# Designing an antibody Fv against MdcG

The target is phosphoribosyl-dephospho-CoA transferase (MdcG) from Bradyrhizobium diazoefficiens.

Target sequence: MTSPCKHGDRPPGRHDLVFVSPAGWRAMLDARDDLAADSLLARWPKMRWPTIRRRALPHEATGVALGLPLPPSAGKKRVALLVEIDHVASVARPPSLQQARAYAPRNWWPTLDRLDGLALRHSVDARVYGSLAWQSLTGLDYVTGRSDLDVLFEFRSETDIDRFVADVAAIETSAPMRLDGELMSADGAAVNWREVHGGASELLVKSIERVVLLDRHQFISGATGS

Starting Fv, numbered sequentially along each chain: VH: QITLKESGPTLVKPTQTLTLTCTFSGFSLSTLLMGVSWIRQPPGKALEWLASIDWDDYKDYNPSLKSRLTVTKDTSKNQVVLTMTNMDPVDTATYYCAREHFFDFDYWGQGTLVTVSS VL: DIQMTQSPSSLSTSVGDRVTITCRASQDISSWLAWYQQKPGKAPKLLIYDASSLQSGVASRFSGSGSGTDFTFTISSLQPEDVATYFCQQWDSTPWTFGQGTKLEIK

Co-folded model of the target and the binder:
Amino acid sequence: MTSPCKHGDRPPGRHDLVFVSPAGWRAMLDARDDLAADSLLARWPKMRWPTIRRRALPHEATGVALGLPLPPSAGKKRVALLVEIDHVASVARPPSLQQARAYAPRNWWPTLDRLDGLALRHSVDARVYGSLAWQSLTGLDYVTGRSDLDVLFEFRSETDIDRFVADVAAIETSAPMRLDGELMSADGAAVNWREVHGGASELLVKSIERVVLLDRHQFISGATGS
Amino acid sequence: QITLKESGPTLVKPTQTLTLTCTFSGFSLSTLLMGVSWIRQPPGKALEWLASIDWDDYKDYNPSLKSRLTVTKDTSKNQVVLTMTNMDPVDTATYYCAREHFFDFDYWGQGTLVTVSS
Amino acid sequence: DIQMTQSPSSLSTSVGDRVTITCRASQDISSWLAWYQQKPGKAPKLLIYDASSLQSGVASRFSGSGSGTDFTFTISSLQPEDVATYFCQQWDSTPWTFGQGTKLEIK
Repeated sequence: MTSPCKHGDRPPGRHDLVFVSPAGWRAMLDARDDLAADSLLARWPKMRWPTIRRRALPHEATGVALGLPLPPSAGKKRVALLVEIDHVASVARPPSLQQARAYAPRNWWPTLDRLDGLALRHSVDARVYGSLAWQSLTGLDYVTGRSDLDVLFEFRSETDIDRFVADVAAIETSAPMRLDGELMSADGAAVNWREVHGGASELLVKSIERVVLLDRHQFISGATGS
Repeated sequence: QITLKESGPTLVKPTQTLTLTCTFSGFSLSTLLMGVSWIRQPPGKALEWLASIDWDDYKDYNPSLKSRLTVTKDTSKNQVVLTMTNMDPVDTATYYCAREHFFDFDYWGQGTLVTVSS
Repeated sequence: DIQMTQSPSSLSTSVGDRVTITCRASQDISSWLAWYQQKPGKAPKLLIYDASSLQSGVASRFSGSGSGTDFTFTISSLQPEDVATYFCQQWDSTPWTFGQGTKLEIK
């Protein structure tokens, strides 16, 4: 279970892994014929695999909106789940780069090692999401020859964001895959690293509640306290 | 009505291989979320889970015994078979098969006592 | 392996008394816990699943509570037919592990 934010308990944030309680799984399997009819989805609770926090749709006014991306071998099925807050058993952060490394294609390893070293030098917490994350969490085949490496970079108030993204871009020049990812502030607000590197004057800021355009200086100053 | 029954030898010599059959009725291992586990209980001791097999032929084994255990099923006969190699007197126990449905062992066989001695 | 520790190991009490048995897991298991009753010479019988949910056909005097690492099983008013060994079992991760049991007797 992930520790709550500094100012009290909040629902799981974007990209958080959410483990559903046994009562939550029973309720969903009883209510959802599509879940009960799919062997892989029925196995999900038996394996104790997590789900992922997603933004709620407009009609999902109550509950915790979760997602469950199935591997390519199960088709392009993206499963939306909605659970009561009482059925959230625990919350965890996405896998670290180190945790995911053994599950990545071997030609990705130098890039993962460089990103891990970069994150350490800048005191950034680097985690994976997307196909590599789910491959590491389940052991199922998610990563293909066309997969991006999706990285979540949780920066701190002292992080030199402009230098950090320049170093990320340098690593990508020799990477065997497209490096996709987000910079996330302590408040859970995230922006695409390429928008920051590219010098955009306004950034598309994503949070669990909304997606908005903000002025670059206001986002960076607010996120770093400057 | 759901029932399970264990069958096989009750006396086994050290180093021999034990084969037990669980025959069940009232449910099918082709049904999603259905499984059968083998659990043993040495005299006066706690229950110890050995192995399971489920609707999708997913097999799981107690790591401390995995090298000695094999579990298989025959869905058409409603049978699950446990094989345990290299038996030793410490393996003397009552062996149960139990149905796993969702996340609990809701029905158990009566058990069969297997004694391992010379 | 997750160790399950029960207390007490045995208990002797009178018909009509309230019985409380505790179970502690060596790590957080959320509500992935079940309670079983085993009468002498018989197979275990499921009483409580999901830490607190009563199995169908089980008398309402039986109950369970707790989450995380500390769990409690209660018989609200002991009956003569409740003489048995009671044990918990965790469903958080394999290998599935059981408590050593609590032997319940009537004075």

All structures and binding outcomes here are computed predictions, not measurements.

## Candidate 1

Problem: Light-chain W32, in CDR-L1, rests against target P22, W25 and R48. What does W32→Y do to the starting design?

Solution: The modelled interaction gets much weaker, so the start remains the working design. No reliable binding geometry emerges. Tyrosine's smaller ring may cover this patch too poorly.

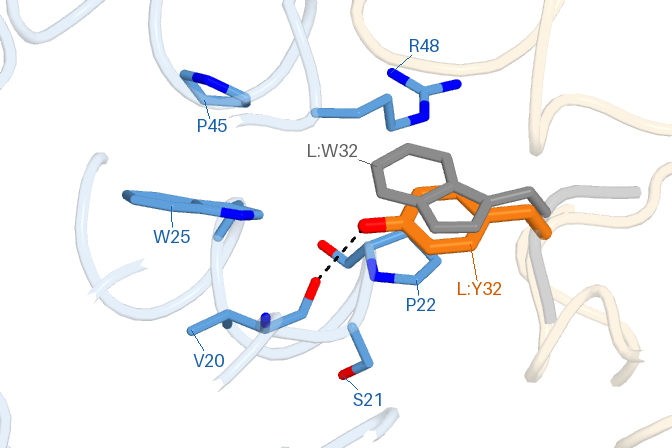
Light-chain W32→Y, with the old side chain gray, the new one orange, and target residues including P22, W25 and R48 blue. Only one of the repeated predictions is pictured each time, with dashes for its possible hydrogen bonds; the description keeps to bonds found in a majority of the models.

## Candidate 2

Problem: Light-chain D50, in CDR-L2, touches target P22 and forms a salt bridge with target R26. How does D50→Y fare?

Solution: It is predicted to impair binding severely, and D50 stays. The Fv cannot be placed with confidence, plausibly because a bulky, neutral ring cannot balance arginine's charge.

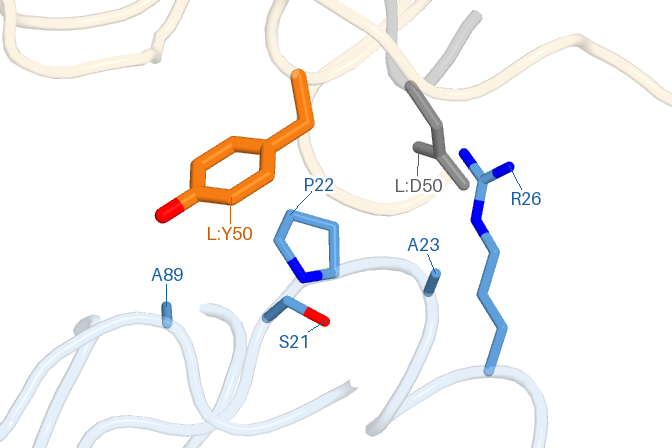
Light-chain D50→Y with target P22, A23 and R26.

## Candidate 3

Problem: Heavy-chain D104, in CDR-H3, also forms a salt bridge with target R26. What follows from D104→K?

Solution: This candidate is expected to be a far weaker binder and is set aside. Its contacts are uncertain, but lysine would probably repel the arginine that aspartate attracts.

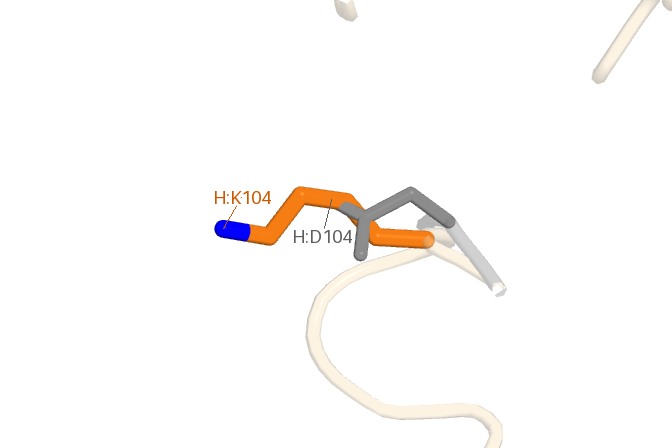
Heavy-chain D104→K, with the old binder laid onto the new pose.

## Candidate 4

Problem: Heavy-chain F103, in CDR-H3, sits among the target's helical residues P22, W25, R26, P45 and K46. What is the effect of F103→W?

Solution: The modelled interaction gets slightly stronger, and W103 enters the working design. It touches the same residues except K46. The larger ring may fill the space more fully, though the contacts alone do not explain the gain.

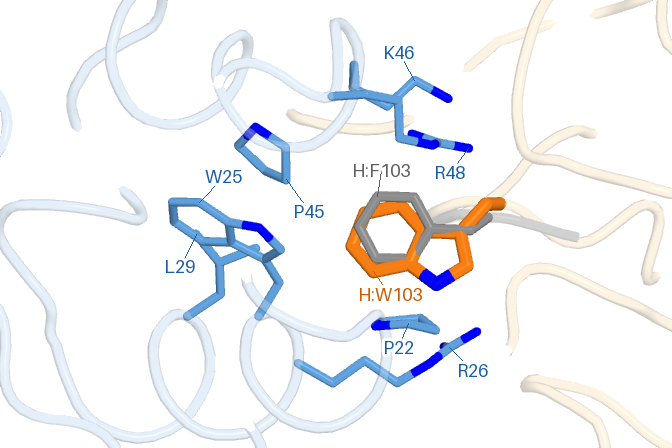
Heavy-chain F103→W among target P22, W25, R26, P45 and K46.

## Candidate 5

Problem: Heavy-chain W103 now lies against target P22, W25, R26 and P45. How does W103→Y compare?

Solution: The replacement is predicted to be very damaging, so W103 is kept. No dependable pose is found. Since the smaller phenylalanine also fits, the likely trouble is tyrosine's hydroxyl, which is costly to bury without a hydrogen-bond partner.

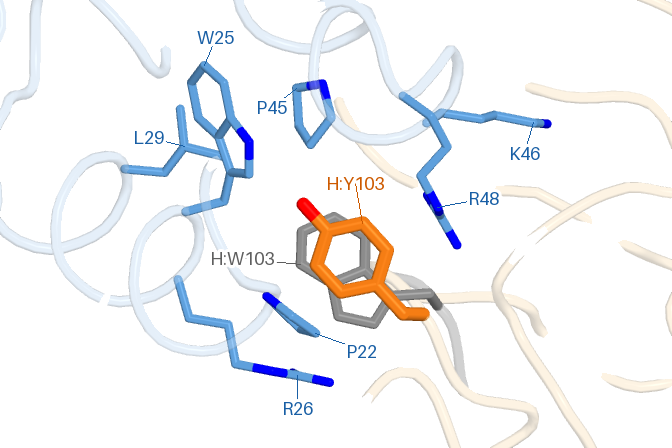
Heavy-chain W103→Y among target P22, W25, R26 and P45.

## Candidate 6

Problem: In the working design, heavy-chain L33 of CDR-H1 contacts target A42 and K46. What happens with L33→H?

Solution: A much weaker binder is expected, and leucine stays. The Fv's placement becomes unreliable. A polar ring may be a poor match for alanine's methyl group and lysine's hydrocarbon stem.

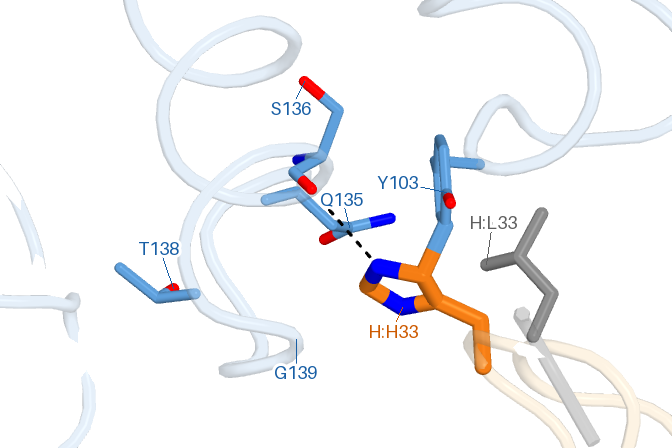
Heavy-chain L33→H, with the old binder laid onto the new pose and target Y103, Q135 and S136 drawn.

## Candidate 7

Problem: Light-chain Y49, a framework residue, leans on target R26. What does Y49→E do?

Solution: It is predicted to impair binding greatly and is not carried forward. The model offers no trustworthy arrangement. Although glutamate complements arginine's charge, R26 already has acidic partners and may gain more from a ring to lie against.

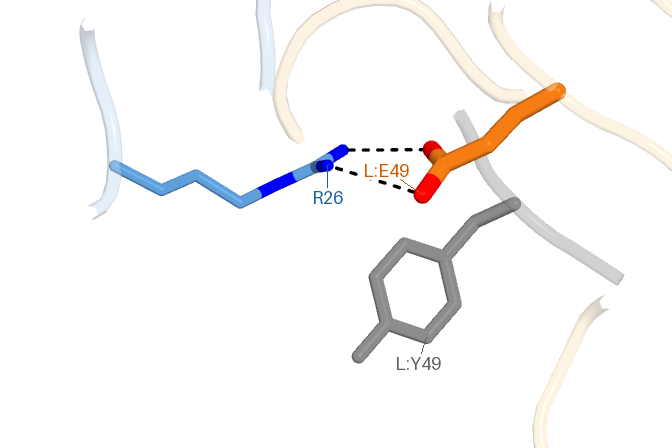
Light-chain Y49→E with target R26.

## Candidate 8

Problem: Heavy-chain Y58, in CDR-H2, covers target R43 and M47. How does Y58→G fare?

Solution: The modelled interaction gets far weaker, leaving Y58 in place. The candidate has no well-defined pose. Glycine presumably gives up the ring's packing and may also loosen the loop.

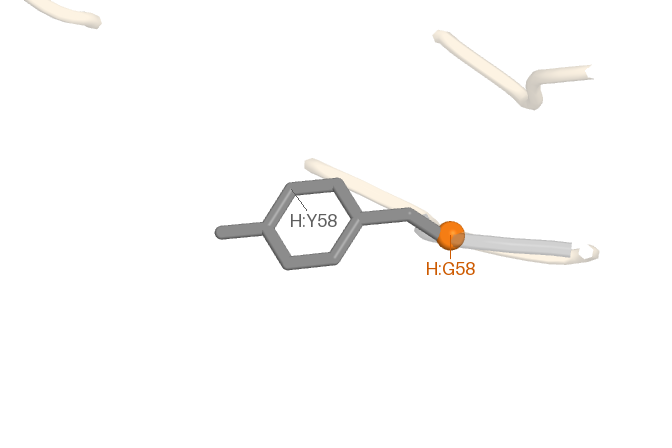
Heavy-chain Y58→G, with the old binder superimposed on the new pose.

## Candidate 9

Problem: Heavy-chain F102, in CDR-H3, touches target R26 and L29 and has a backbone hydrogen bond to target K46. What comes of F102→M?

Solution: This replacement is predicted to be highly damaging and is dropped. Its contacts cannot be assigned reliably. Methionine is hydrophobic but flexible, which suggests that the site favors a flat, rigid ring.

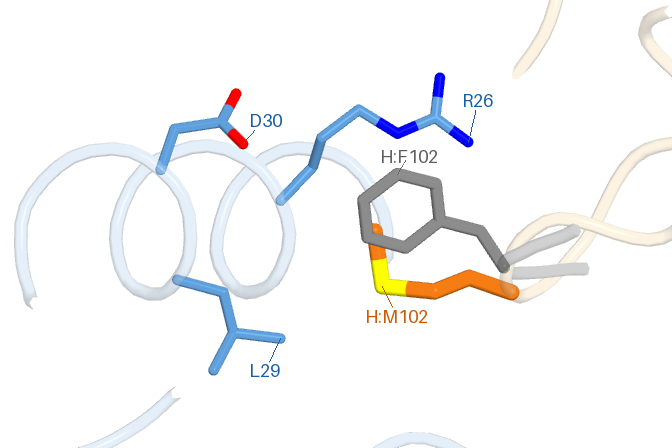
Heavy-chain F102→M with target R26, L29 and D30.

## Candidate 10

Problem: Heavy-chain F102 still lies against target R26 and L29, with its backbone bond to K46. What comes of F102→Y?

Solution: It is predicted to improve binding, and Y102 joins the working design. Tyrosine keeps those contacts and adds a hydrogen bond to target D30, while heavy-chain W103 now reaches target L29. The hydroxyl probably helps because it finds a partner without sacrificing the ring's packing.

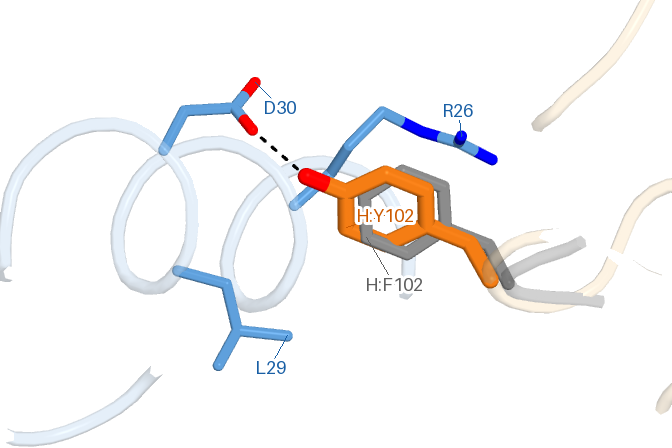
Heavy-chain F102→Y with target R26, L29 and D30.

## Candidate 11

Problem: Light-chain W32 now touches target P22 and the target loop residue R48. What is the effect of W32→M?

Solution: The candidate is expected to be a much weaker binder, so W32 remains. No convincing complex is modelled. Together with the tyrosine result, this suggests that neither aromatic nor hydrophobic character is enough without tryptophan's breadth.

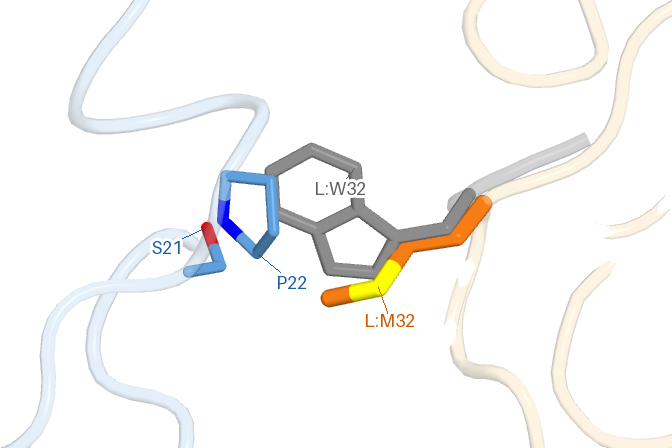
Light-chain W32→M, with the old binder laid onto the new pose and target S21 and P22 drawn.

## Candidate 12

Problem: Heavy-chain L32, in CDR-H1, touches target A37 and S39, while heavy-chain D60, in CDR-H2, makes no lasting target contact. What do L32→S and D60→Y do together?

Solution: The modelled interaction gets stronger, and both enter the working design. S32 hydrogen-bonds to the backbone of target A36, and Y60 to target R43. Heavy-chain D54 gains a salt bridge with target K46, while light-chain D92 loses a backbone hydrogen bond to target R48. Serine may suit the exposed backbone and tyrosine may reach where aspartate cannot, but neither can be credited alone.

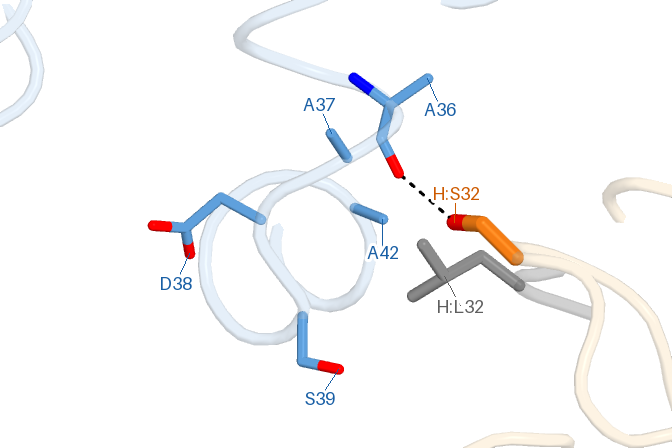
Heavy-chain L32→S with target A36, A37 and S39.

## Candidate 13

Problem: Light-chain D50 still touches target P22 and pairs with target R26. How does D50→L compare?

Solution: Leucine is predicted to impair binding sharply, and aspartate is retained. L50 touches both residues but makes no salt bridge. Heavy-chain W55 gains packing against target S39, while heavy-chain S32, L33 and W103 lose their contacts with target A36, K46 and W25, respectively. As with tyrosine, the missing negative charge is the likely cause.

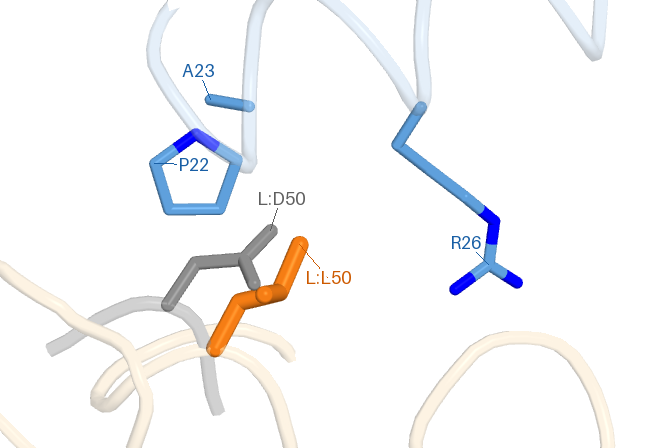
Light-chain D50→L with target P22, A23 and R26.

## Candidate 14

Problem: Heavy-chain S32 hydrogen-bonds to the backbone of target A36, and light-chain D50 meets target P22 and R26. What follows from combining S32→L with D50→K?

Solution: A far weaker binder is expected, and neither replacement is kept. The Fv adopts a different pose, with L32 against target T2, P4, A92 and L137, and K50 grazing target L140. Leucine was compatible with the original site earlier, so repulsion between K50 and target R26 is the likelier cause, though this pair does not isolate it.

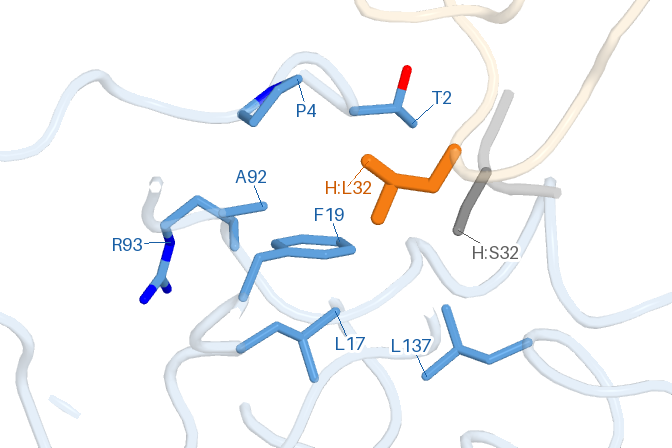
Heavy-chain S32→L, with the old binder laid onto the new pose and target T2, P4, A92 and L137 drawn.

## Candidate 15

Problem: Heavy-chain Y60 hydrogen-bonds to target R43, and light-chain D92, in CDR-L3, only brushes target R48. What do Y60→E and D92→Y do together?

Solution: The modelled interaction gets weaker, so the working design is unchanged. E60 forms a salt bridge with target K46, and Y92 lies against R48 with a backbone hydrogen bond. Heavy-chain D56 gains contact with target S39, and light-chain D28 with target T2. However, heavy-chain D54 loses its salt bridges to R43 and K46, and heavy-chain L33 leaves K46. E60 may compete with D54 for the lysine, but the replacements' effects cannot be separated.

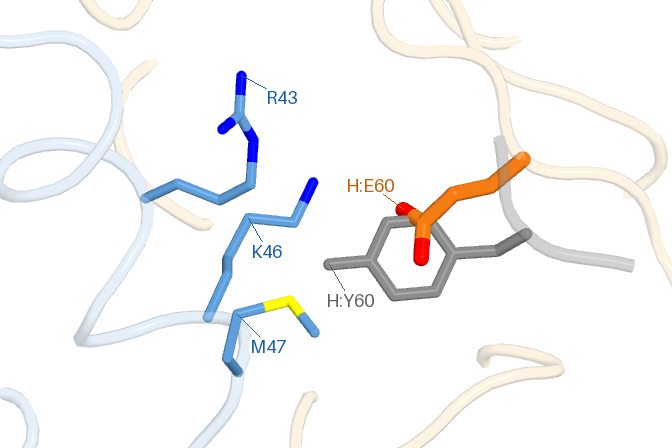
Heavy-chain Y60→E with target R43, K46 and M47.

## The final design and what the predictions favor

Candidate 12 is the best overall, carrying heavy-chain L32→S, D60→Y, F102→Y and F103→W. It is expected to be a much stronger binder than the start, and its interface is modelled with confidence.

Final sequence: VH: QITLKESGPTLVKPTQTLTLTCTFSGFSLSTSLMGVSWIRQPPGKALEWLASIDWDDYKYYNPSLKSRLTVTKDTSKNQVVLTMTNMDPVDTATYYCAREHYWDFDYWGQGTLVTVSS VL: DIQMTQSPSSLSTSVGDRVTITCRASQDISSWLAWYQQKPGKAPKLLIYDASSLQSGVASRFSGSGSGTDFTFTISSLQPEDVATYFCQQWDSTPWTFGQGTKLEIK

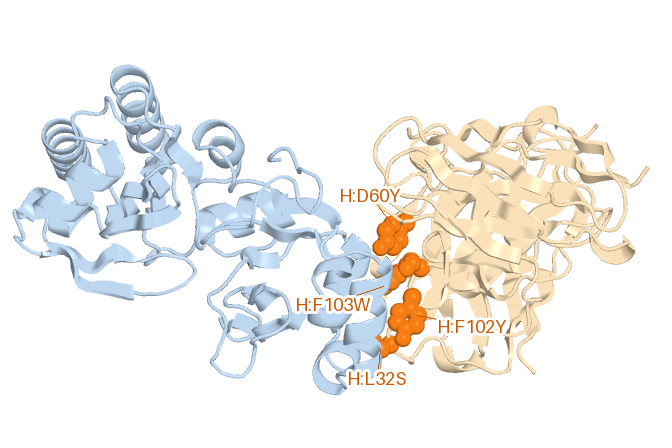
The final complex, with the target pale blue, the binder pale orange, and side chains that differ from the start as orange spheres.

On this mostly helical, positively charged site, the predictions favor acidic side chains set among aromatic rings. Target R26 pairs with light-chain D50 and heavy-chain D104, flanked by light-chain Y49 and heavy-chain Y102 and W103. Target R43 and K46 draw on heavy-chain D54, D56 and E100 for charge, and on heavy-chain L33, W55 and Y58 for packing.

The choice of ring matters too. The predictions favor tryptophan at light-chain 32 and, narrowly over phenylalanine, at heavy-chain 103. They favor hydroxyls that find partners, as with heavy-chain Y102 and the jointly introduced S32 and Y60.

They disfavor removing or reversing the negative charges beside target R26, trading interface rings for methionine, glutamate or glycine, and placing histidine at heavy-chain 33 or tyrosine at heavy-chain 103.